A minibinder for an excisionase-family DNA-binding protein

The surface this binder covers is made mostly of loops, with adjoining stretches of helix. It mixes nonpolar side chains with asparagines, charged residues and accessible backbone groups. It belongs to a DNA binding domain-containing protein of the excisionase family from Pseudonocardiaceae, and the sequence used here may represent a single domain.

Target sequence: MQFEPNRMYRVKAVAEALDVSVATIYRAIEAGKLNAFKIGTGKGALRIPGGAIPAYLEECAHAAALVHGGER

Starting design, a helical minibinder of 94 residues: SGKEIEKLIREFLKKNPNFTLEKFGELMALALYNMYQAAGGLTGKEFQEIIKIIARFNEKHGEKFYKEFMKTKDVNVLLQFLKELVEEIKKEMQ

Structure prediction before any mutation:
């Protein structure tokens, strides 16, 4: 699934598209690795700009490469 | 730039003809996100503080601006909201 840069996505939609748990997305947001905004006071108010997702994925790939010592 | 943010707003309004208070919140967050990305992005700590400021500002002022926009259909109402939000962030951060 490609993410439109100027579209806002719910946490569940991002988790499903990336095939990860919702908890993984929440941890990324809390760690500051994935930009998300709260757009109200109620439950389910978190939104992720589609443009934030490629940078998050690049960070994940880079971190994995560093852990494995640049394995090919 | 202000021209790029106005373009983003107009395109979002086109794509969301049923413009609800929820969509208003999404648009304002998206506009702010784009402004910060043009300025080089945010650290994790800065971002967490800014989220809190946005939520508080939106709770105090958002519905008023949303209703004014829905009455007038004047994009400058939305730009004024963003200007005031950015000013509040600057004040609270430094």
């Amino acid at each position: 699934m490609q993410f439109e840069p100027n579209r806002m996505y719910r946490v569940k939609a991002v988790a499903e598209a990336l095939d990860v748990s919702v908890a993984t997305i929440y941890r990324a947001i809390e760690a500051g690795k994935l930009n998300a905004f709260k757009i109200g006071t109620g439950k389910g108010a978190l939104r992720i700009p589609g443009g934030a997702i490629p940078a998050y994925l690049e960070e994940c790939a880079h971190a994995a490469a560093l852990v494995h010592g640049g394995e090919r | 730039s202000g021209k790029e943010i106005e373009k983003l707003i107009r395109e979002f309004l086109k794509k969301n003809p049923n413009f609800t208070l929820e969509k208003f919140g999404e648009l304002m967050a998206l506009a702010l996100y784009n402004m910060y990305q043009a300025a080089g992005g945010l650290t994790g700590k800065e971002f967490q503080e800014i989220i809190k400021i946005i939520a508080r500002f939106n709770e105090k002022h958002g519905e008023k601006f949303y209703k004014e926009f829905m009455k007038t259909k004047d994009v400058n109402v939305l730009l004024q909201f963003l200007k005031e939000l950015v000013e509040e962030i600057k004040k609270e951060m430094q």

At the start, the binder engages the target through helices 2 and 3. On helix 2, E22 forms salt bridges with target R10 and R47, while E26 pairs with target R47 and lies against target M8. Binder A29 rests on target F37, L30 covers target N6 and M8, and N34 hydrogen-bonds to target N6. Binder Y33 spreads across target N35, F37, P49, G51 and A52. From helix 3, F47 and I54 both meet target F37, and Q48 hydrogen-bonds to the backbone of target I29.

All structures and outcomes here are computed, and none has been checked by experiment. Each trial modifies the current lead, initially the starting design, and is ranked against it. Substitutions always refer to the binder.

Trial 1. F47T, in helix 3, is predicted to be tolerated. The phenylalanine lies across target N35, A36 and F37, whereas the smaller threonine only grazes N35. Since this packing is lost at no evident cost, the ring seems to contribute little. The starting design remains the current lead.

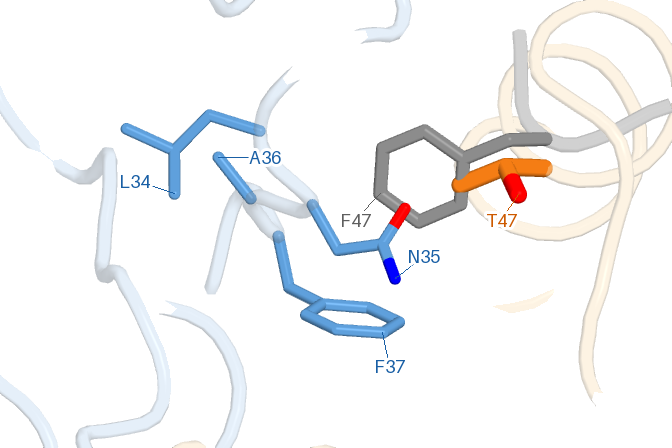
F47T beside target N35, A36 and F37, with the old side chain in gray, the new one in orange and target residues in blue. Dashes in these pictures mark polar contacts in a single prediction; only those that persist from model to model count as bonds in the text.

Trial 2. With N58Y, further along helix 3, predicted binding is unchanged. The asparagine just reaches target I39, and the tyrosine settles against it. An aromatic ring is a reasonable partner for isoleucine, but the added contact brings no clear benefit, and the substitution is not kept.

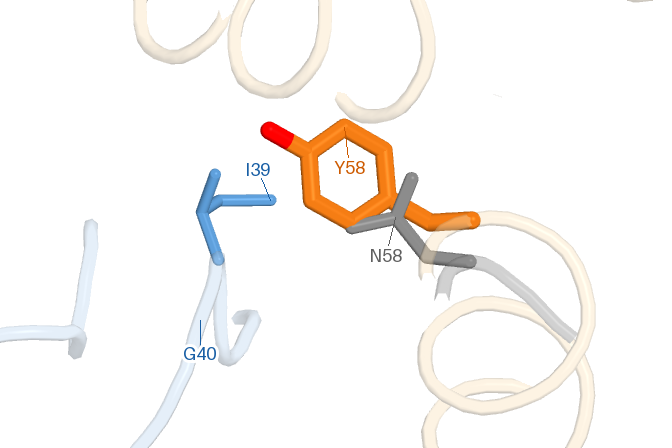
N58Y with target I39 and G40.

Trial 3. G44R, in helix 3, ranks higher. Glycine has only a glancing contact with target G32. Arginine lies along target G32 and K33, hydrogen-bonds to the G32 backbone and forms a salt bridge with target E59. The gain plausibly comes from placing a long, positively charged side chain within reach of polar partners that glycine leaves unused. This variant becomes the current lead.

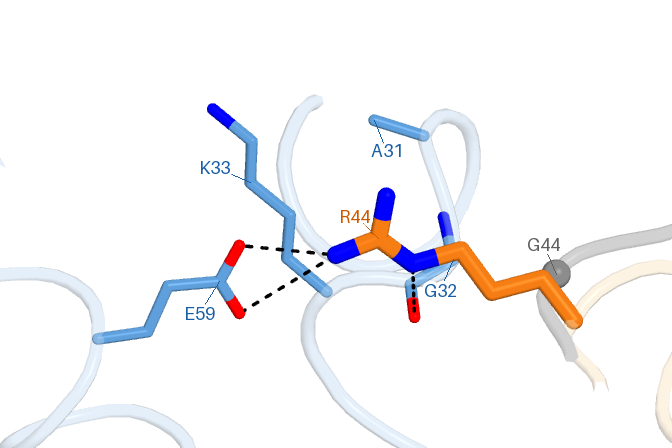
G44R with target G32, K33 and E59.

Trial 4. A29L, in helix 2, is predicted to be severely damaging. Alanine sits directly against target F37, and with leucine the binder can no longer be placed reliably on the target. Both side chains are nonpolar, so size is the likely problem: a methyl group lets the helix approach the ring closely, while a branched chain may hold it away. Alanine stays.

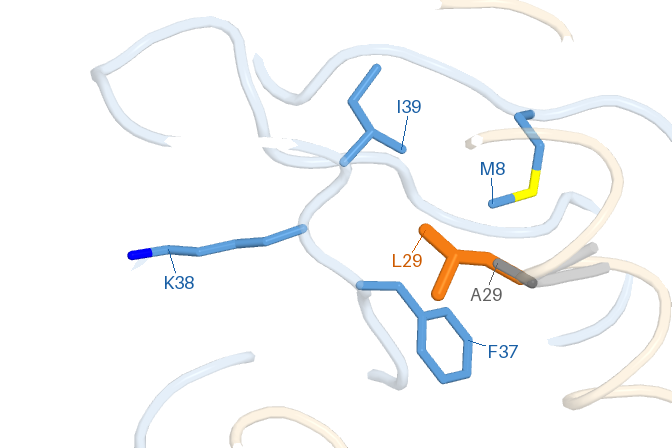
A29L among target M8, F37, K38 and I39.

Trial 5. Together, Y33H and F47K reduce predicted binding. On helix 2, histidine preserves the tyrosine's contacts with target F37, P49 and A52 but loses N35. On helix 3, lysine gives up the phenylalanine's packing against target N35 and F37 and finds no lasting partner. The tolerance of F47T casts suspicion on Y33H, although lysine also adds a charge and the effects cannot be separated. Neither is kept.

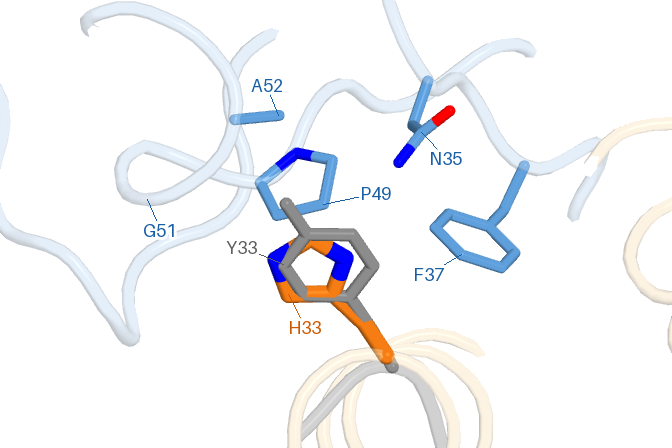
Y33H with target N35, F37, P49 and A52.

Trial 6. The variant carrying F12S in helix 1 and E59Y in helix 3 ranks lower. Binder F12 and E59 only brush target N6 and T41, respectively, and neither replacement holds a contact. Such marginal losses do not explain the result, which might instead reflect a change in the binder's own packing. The pair is discarded.

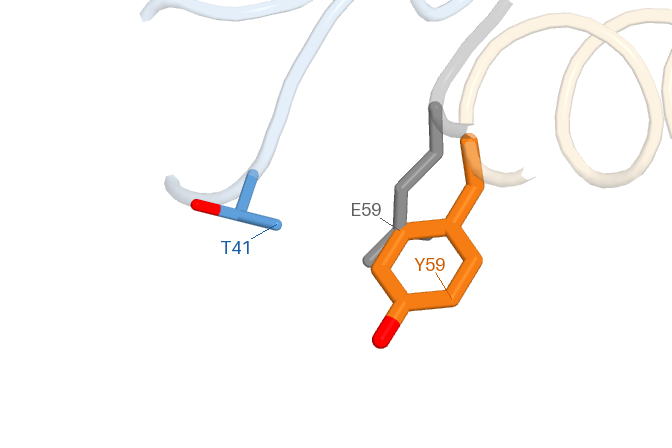
Binder substitution E59Y near target T41.

Trial 7. Combining K15Y with A29R sharply reduces predicted binding. In the current lead, K15 on helix 1 forms a salt bridge with target E4, and A29 rests on target F37. The variant has no dependable bound arrangement. Crowding at position 29 would agree with the leucine result, though removing the salt bridge may also matter. The current lead stands.

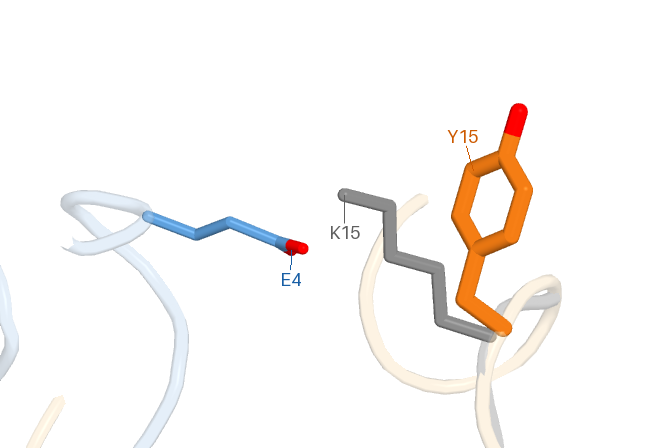
K15Y near target E4, with the variant laid onto the earlier design's pose.

Trial 8. L30M with R44T ranks far lower. Binder L30 covers target N6 and M8, and R44 engages target G32, K33 and E59; after the substitutions, the binder's position is too uncertain to assign contacts. Threonine lacks arginine's reach and charge, and methionine is more flexible than leucine and differently shaped. Either could contribute, and neither is carried forward.

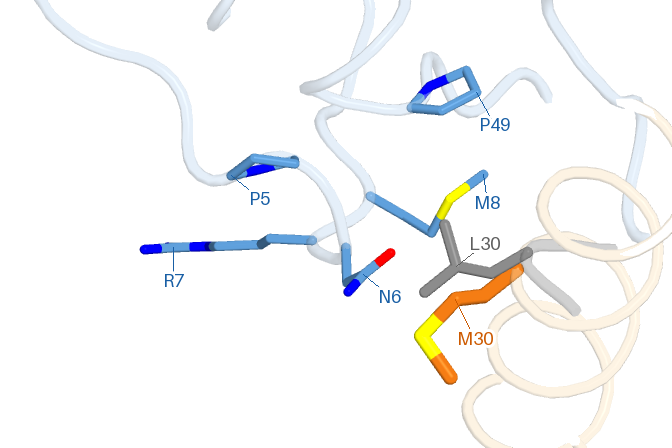
L30M with target N6, M8 and P49.

Trial 9. L30N alone is predicted to be highly damaging. The leucine's packing against target N6 and M8 gives way to a complex with no trustworthy orientation. Asparagine is not much smaller than leucine but is far more polar, which suggests that this spot beside the target's methionine needs a nonpolar surface. Leucine is retained.

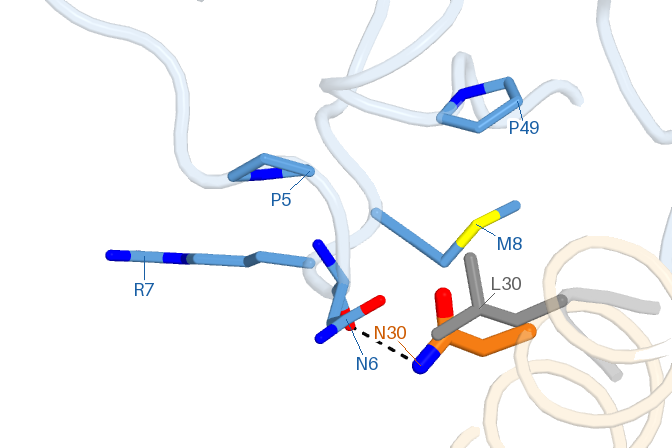
L30N beside target P5, N6, R7 and M8.

Trial 10. Y36M in helix 2 and K73G in a loop together improve predicted binding. Neither position has a persistent contact with the target, before or after, so the contacts offer no explanation. An effect on the binder's own conformation is possible, but neither substitution can be credited individually. Both join G44R in the current lead.

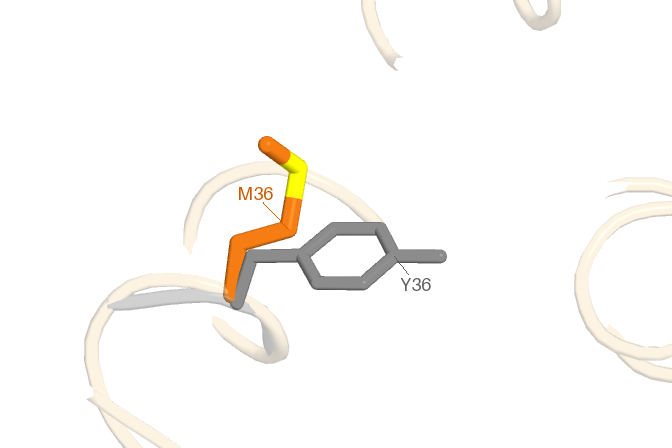
Y36M, with no target residue close enough to be drawn.

Trial 11. I54F, in helix 3, is predicted to be advantageous. Both side chains pack against target F37, but phenylalanine offers a broader, aromatic surface that may fit the target's ring better. Elsewhere, binder Y33 gains packing against target G51 and a hydrogen bond to its backbone, so some of the benefit may come from a small adjustment in how the binder sits. I54F enters the current lead.

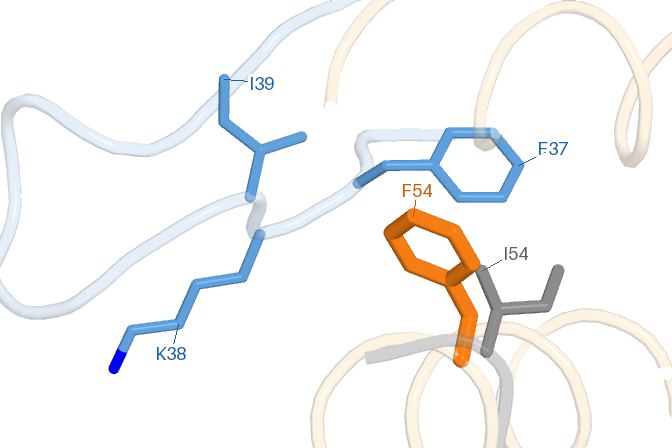
I54F with target F37, K38 and I39.

Trial 12. Predicted binding falls steeply when E26S and A29E are made together in helix 2. Binder E26 had lain against target M8 and paired with target R47, while A29 met target F37; the variant yields no credible placement. Serine cannot supply the salt bridge, and glutamate brings bulk and charge up to an aromatic ring. This again fits a tight space at position 29, without isolating it. Both are dropped.

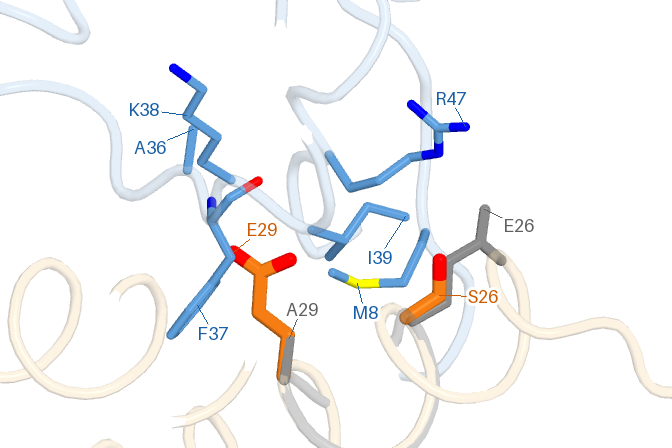
E26S and A29E near target M8, F37 and R47, with the variant laid onto the earlier design's pose.

Trial 13. A55G, in helix 3, leaves predicted binding essentially unchanged. Alanine and glycine each make only slight contact with target K38, so the methyl group appears to do little at the interface. The current lead keeps its alanine.

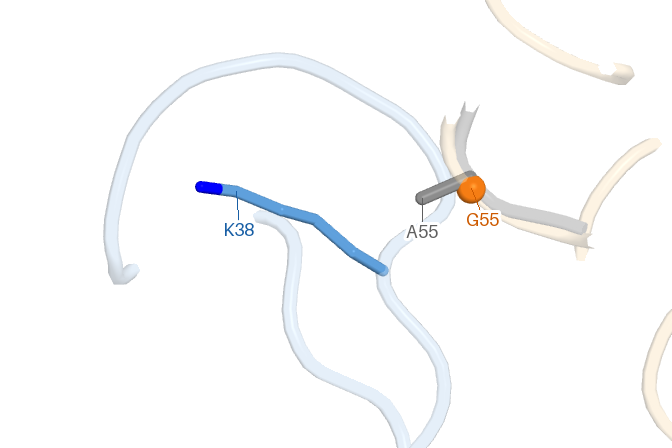
A55G beside target K38.

Trial 14. E26W paired with I51Q ranks lower. Tryptophan keeps contact with target M8 and R47 and extends to F37, K38 and I39, but forfeits the salt bridge to R47. Glutamine, on helix 3, stays against target F37 and trades packing on N35 for a hydrogen bond to the K38 backbone. Binder L30 and F47 gain packing, while E22 loses its salt bridge to target R10, Y33 its hydrogen bond to target G51, and Q48 its contact with target G32. The wider coverage apparently fails to repay these losses, and the pair is not adopted.

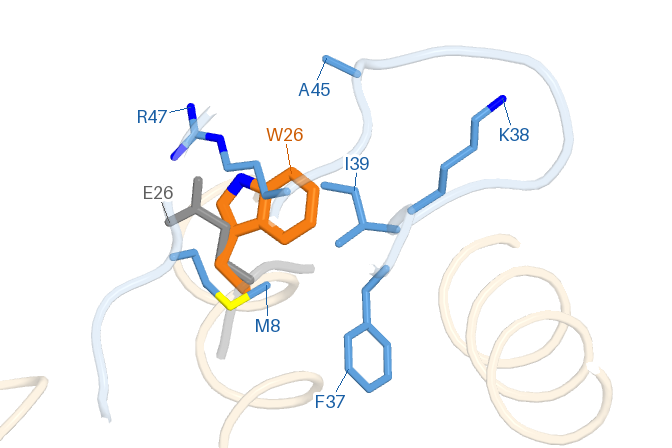
E26W among target M8, F37, K38, I39 and R47.

Trial 15. E22K and F47W are predicted to be tolerated in combination. On helix 2, lysine replaces the salt bridges to target R10 and R47 with a positive charge close to both, normally an unfavorable arrangement. Tryptophan lies against target N35, which F47 only skims in the current lead, and binder I51 gains contact with target A36. Either the added packing offsets the charge reversal, or these salt bridges matter less than they appear to. The current lead is unchanged.

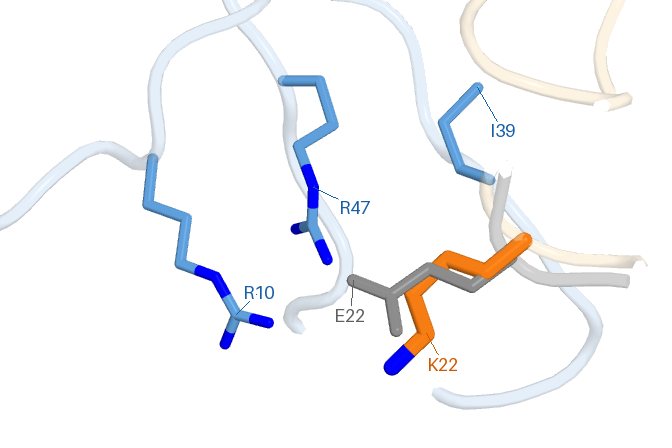
E22K with target R10, I39 and R47.

Trial 16. E26F with F47Q ranks about level with the current lead. Phenylalanine loses the salt bridge to target R47 but packs against M8, I39 and R47, while glutamine hydrogen-bonds to target N35. Binder Q48 gains a hydrogen bond to the backbone of target I29, and F54 reaches target I39. In exchange, binder E22 loses its salt bridge to target R10, and R44 its hydrogen bond to target G32. Position 26 can evidently do without a charge in this setting, but neither substitution is kept.

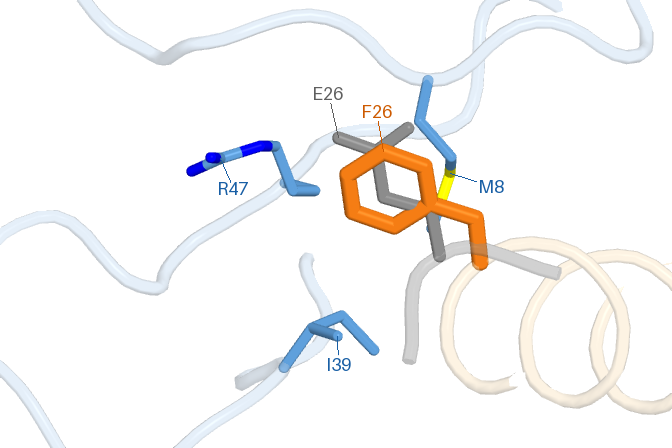
E26F with target M8, I39 and R47.

Trial 17. F47H makes no appreciable difference to predicted binding. Histidine, like the phenylalanine it replaces, scarcely meets target N35. Taken with the threonine, tryptophan and glutamine variants, this suggests a permissive position on which the interface depends little. Phenylalanine remains.

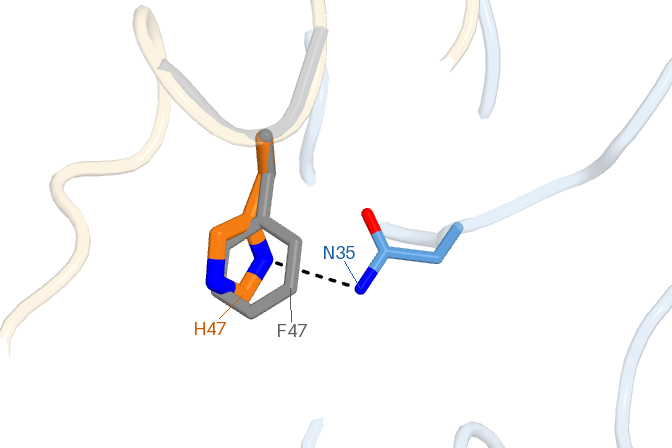
F47H beside target N35.

Trial 18. L30E together with A55W is predicted to be strongly damaging. Glutamate still lies against target N6 and M8, and tryptophan extends the alanine's faint contact into packing on target K38, I39 and G40. Binder Y33, I51 and F54 gain contacts with target M8, A36 and I39, respectively. However, Y33 loses target A52 and its hydrogen bond to target G51, and binder L8 leaves target N6. The cost of burying a charge at position 30 would agree with the L30N result, although the bulky tryptophan may share responsibility. Neither is retained.

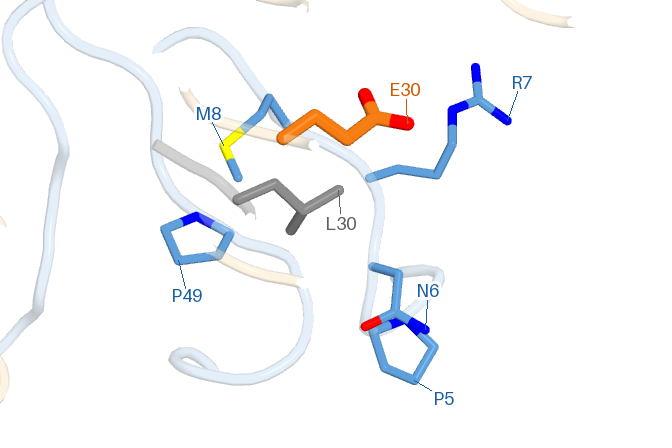
Binder substitution L30E with target N6, R7, M8 and P49.

The best design overall is the lead established in trial 11, carrying Y36M, G44R, I54F and K73G. It ranks far higher than the starting design, and its interface is predicted with confidence.

Final sequence: SGKEIEKLIREFLKKNPNFTLEKFGELMALALYNMMQAAGGLTRKEFQEIIKIFARFNEKHGEKFYKEFMKTGDVNVLLQFLKELVEEIKKEMQ

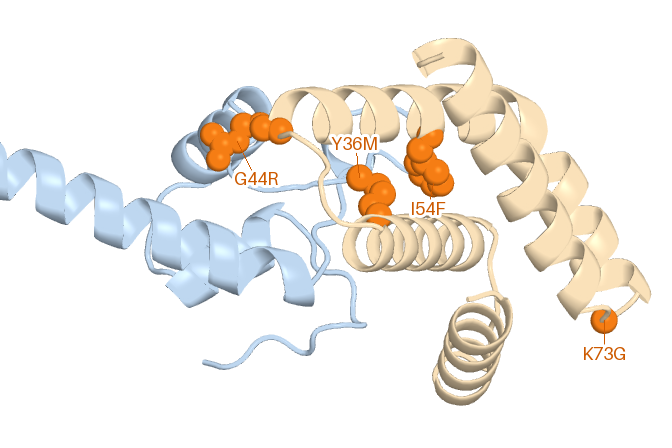
The whole final complex, with the target in pale blue, the binder in pale orange and the side chains that differ from the start as orange spheres.

The predictions favor a binder that surrounds target F37 with closely fitted nonpolar side chains. In the final design these are A29, L32 and the ring of Y33 on helix 2, with I51 and F54 on helix 3. Size preferences differ around the target's ring: position 29 favors a small alanine, whereas position 54 does better with phenylalanine than with isoleucine. Next to this cluster, leucine is favored at position 30, over target N6 and M8. Tyrosine at position 33 links F37 to target P49, G51 and A52 and seems worth preserving, though it is never varied alone.

Among polar contacts, the clearest predicted benefit comes from arginine at binder position 44, reaching the backbone of target G32 and the charge of target E59. Binder E22 and E26 complement the target's arginines, but each can be replaced in at least one paired variant without a fall in rank. Position 47 accepts varied side chains, and M36 and G73 are favored as a pair despite lacking steady target contacts. The predictions argue against bulk at position 29, against polar or charged side chains at position 30, and against assuming that a larger side chain helps simply because it touches more of the target.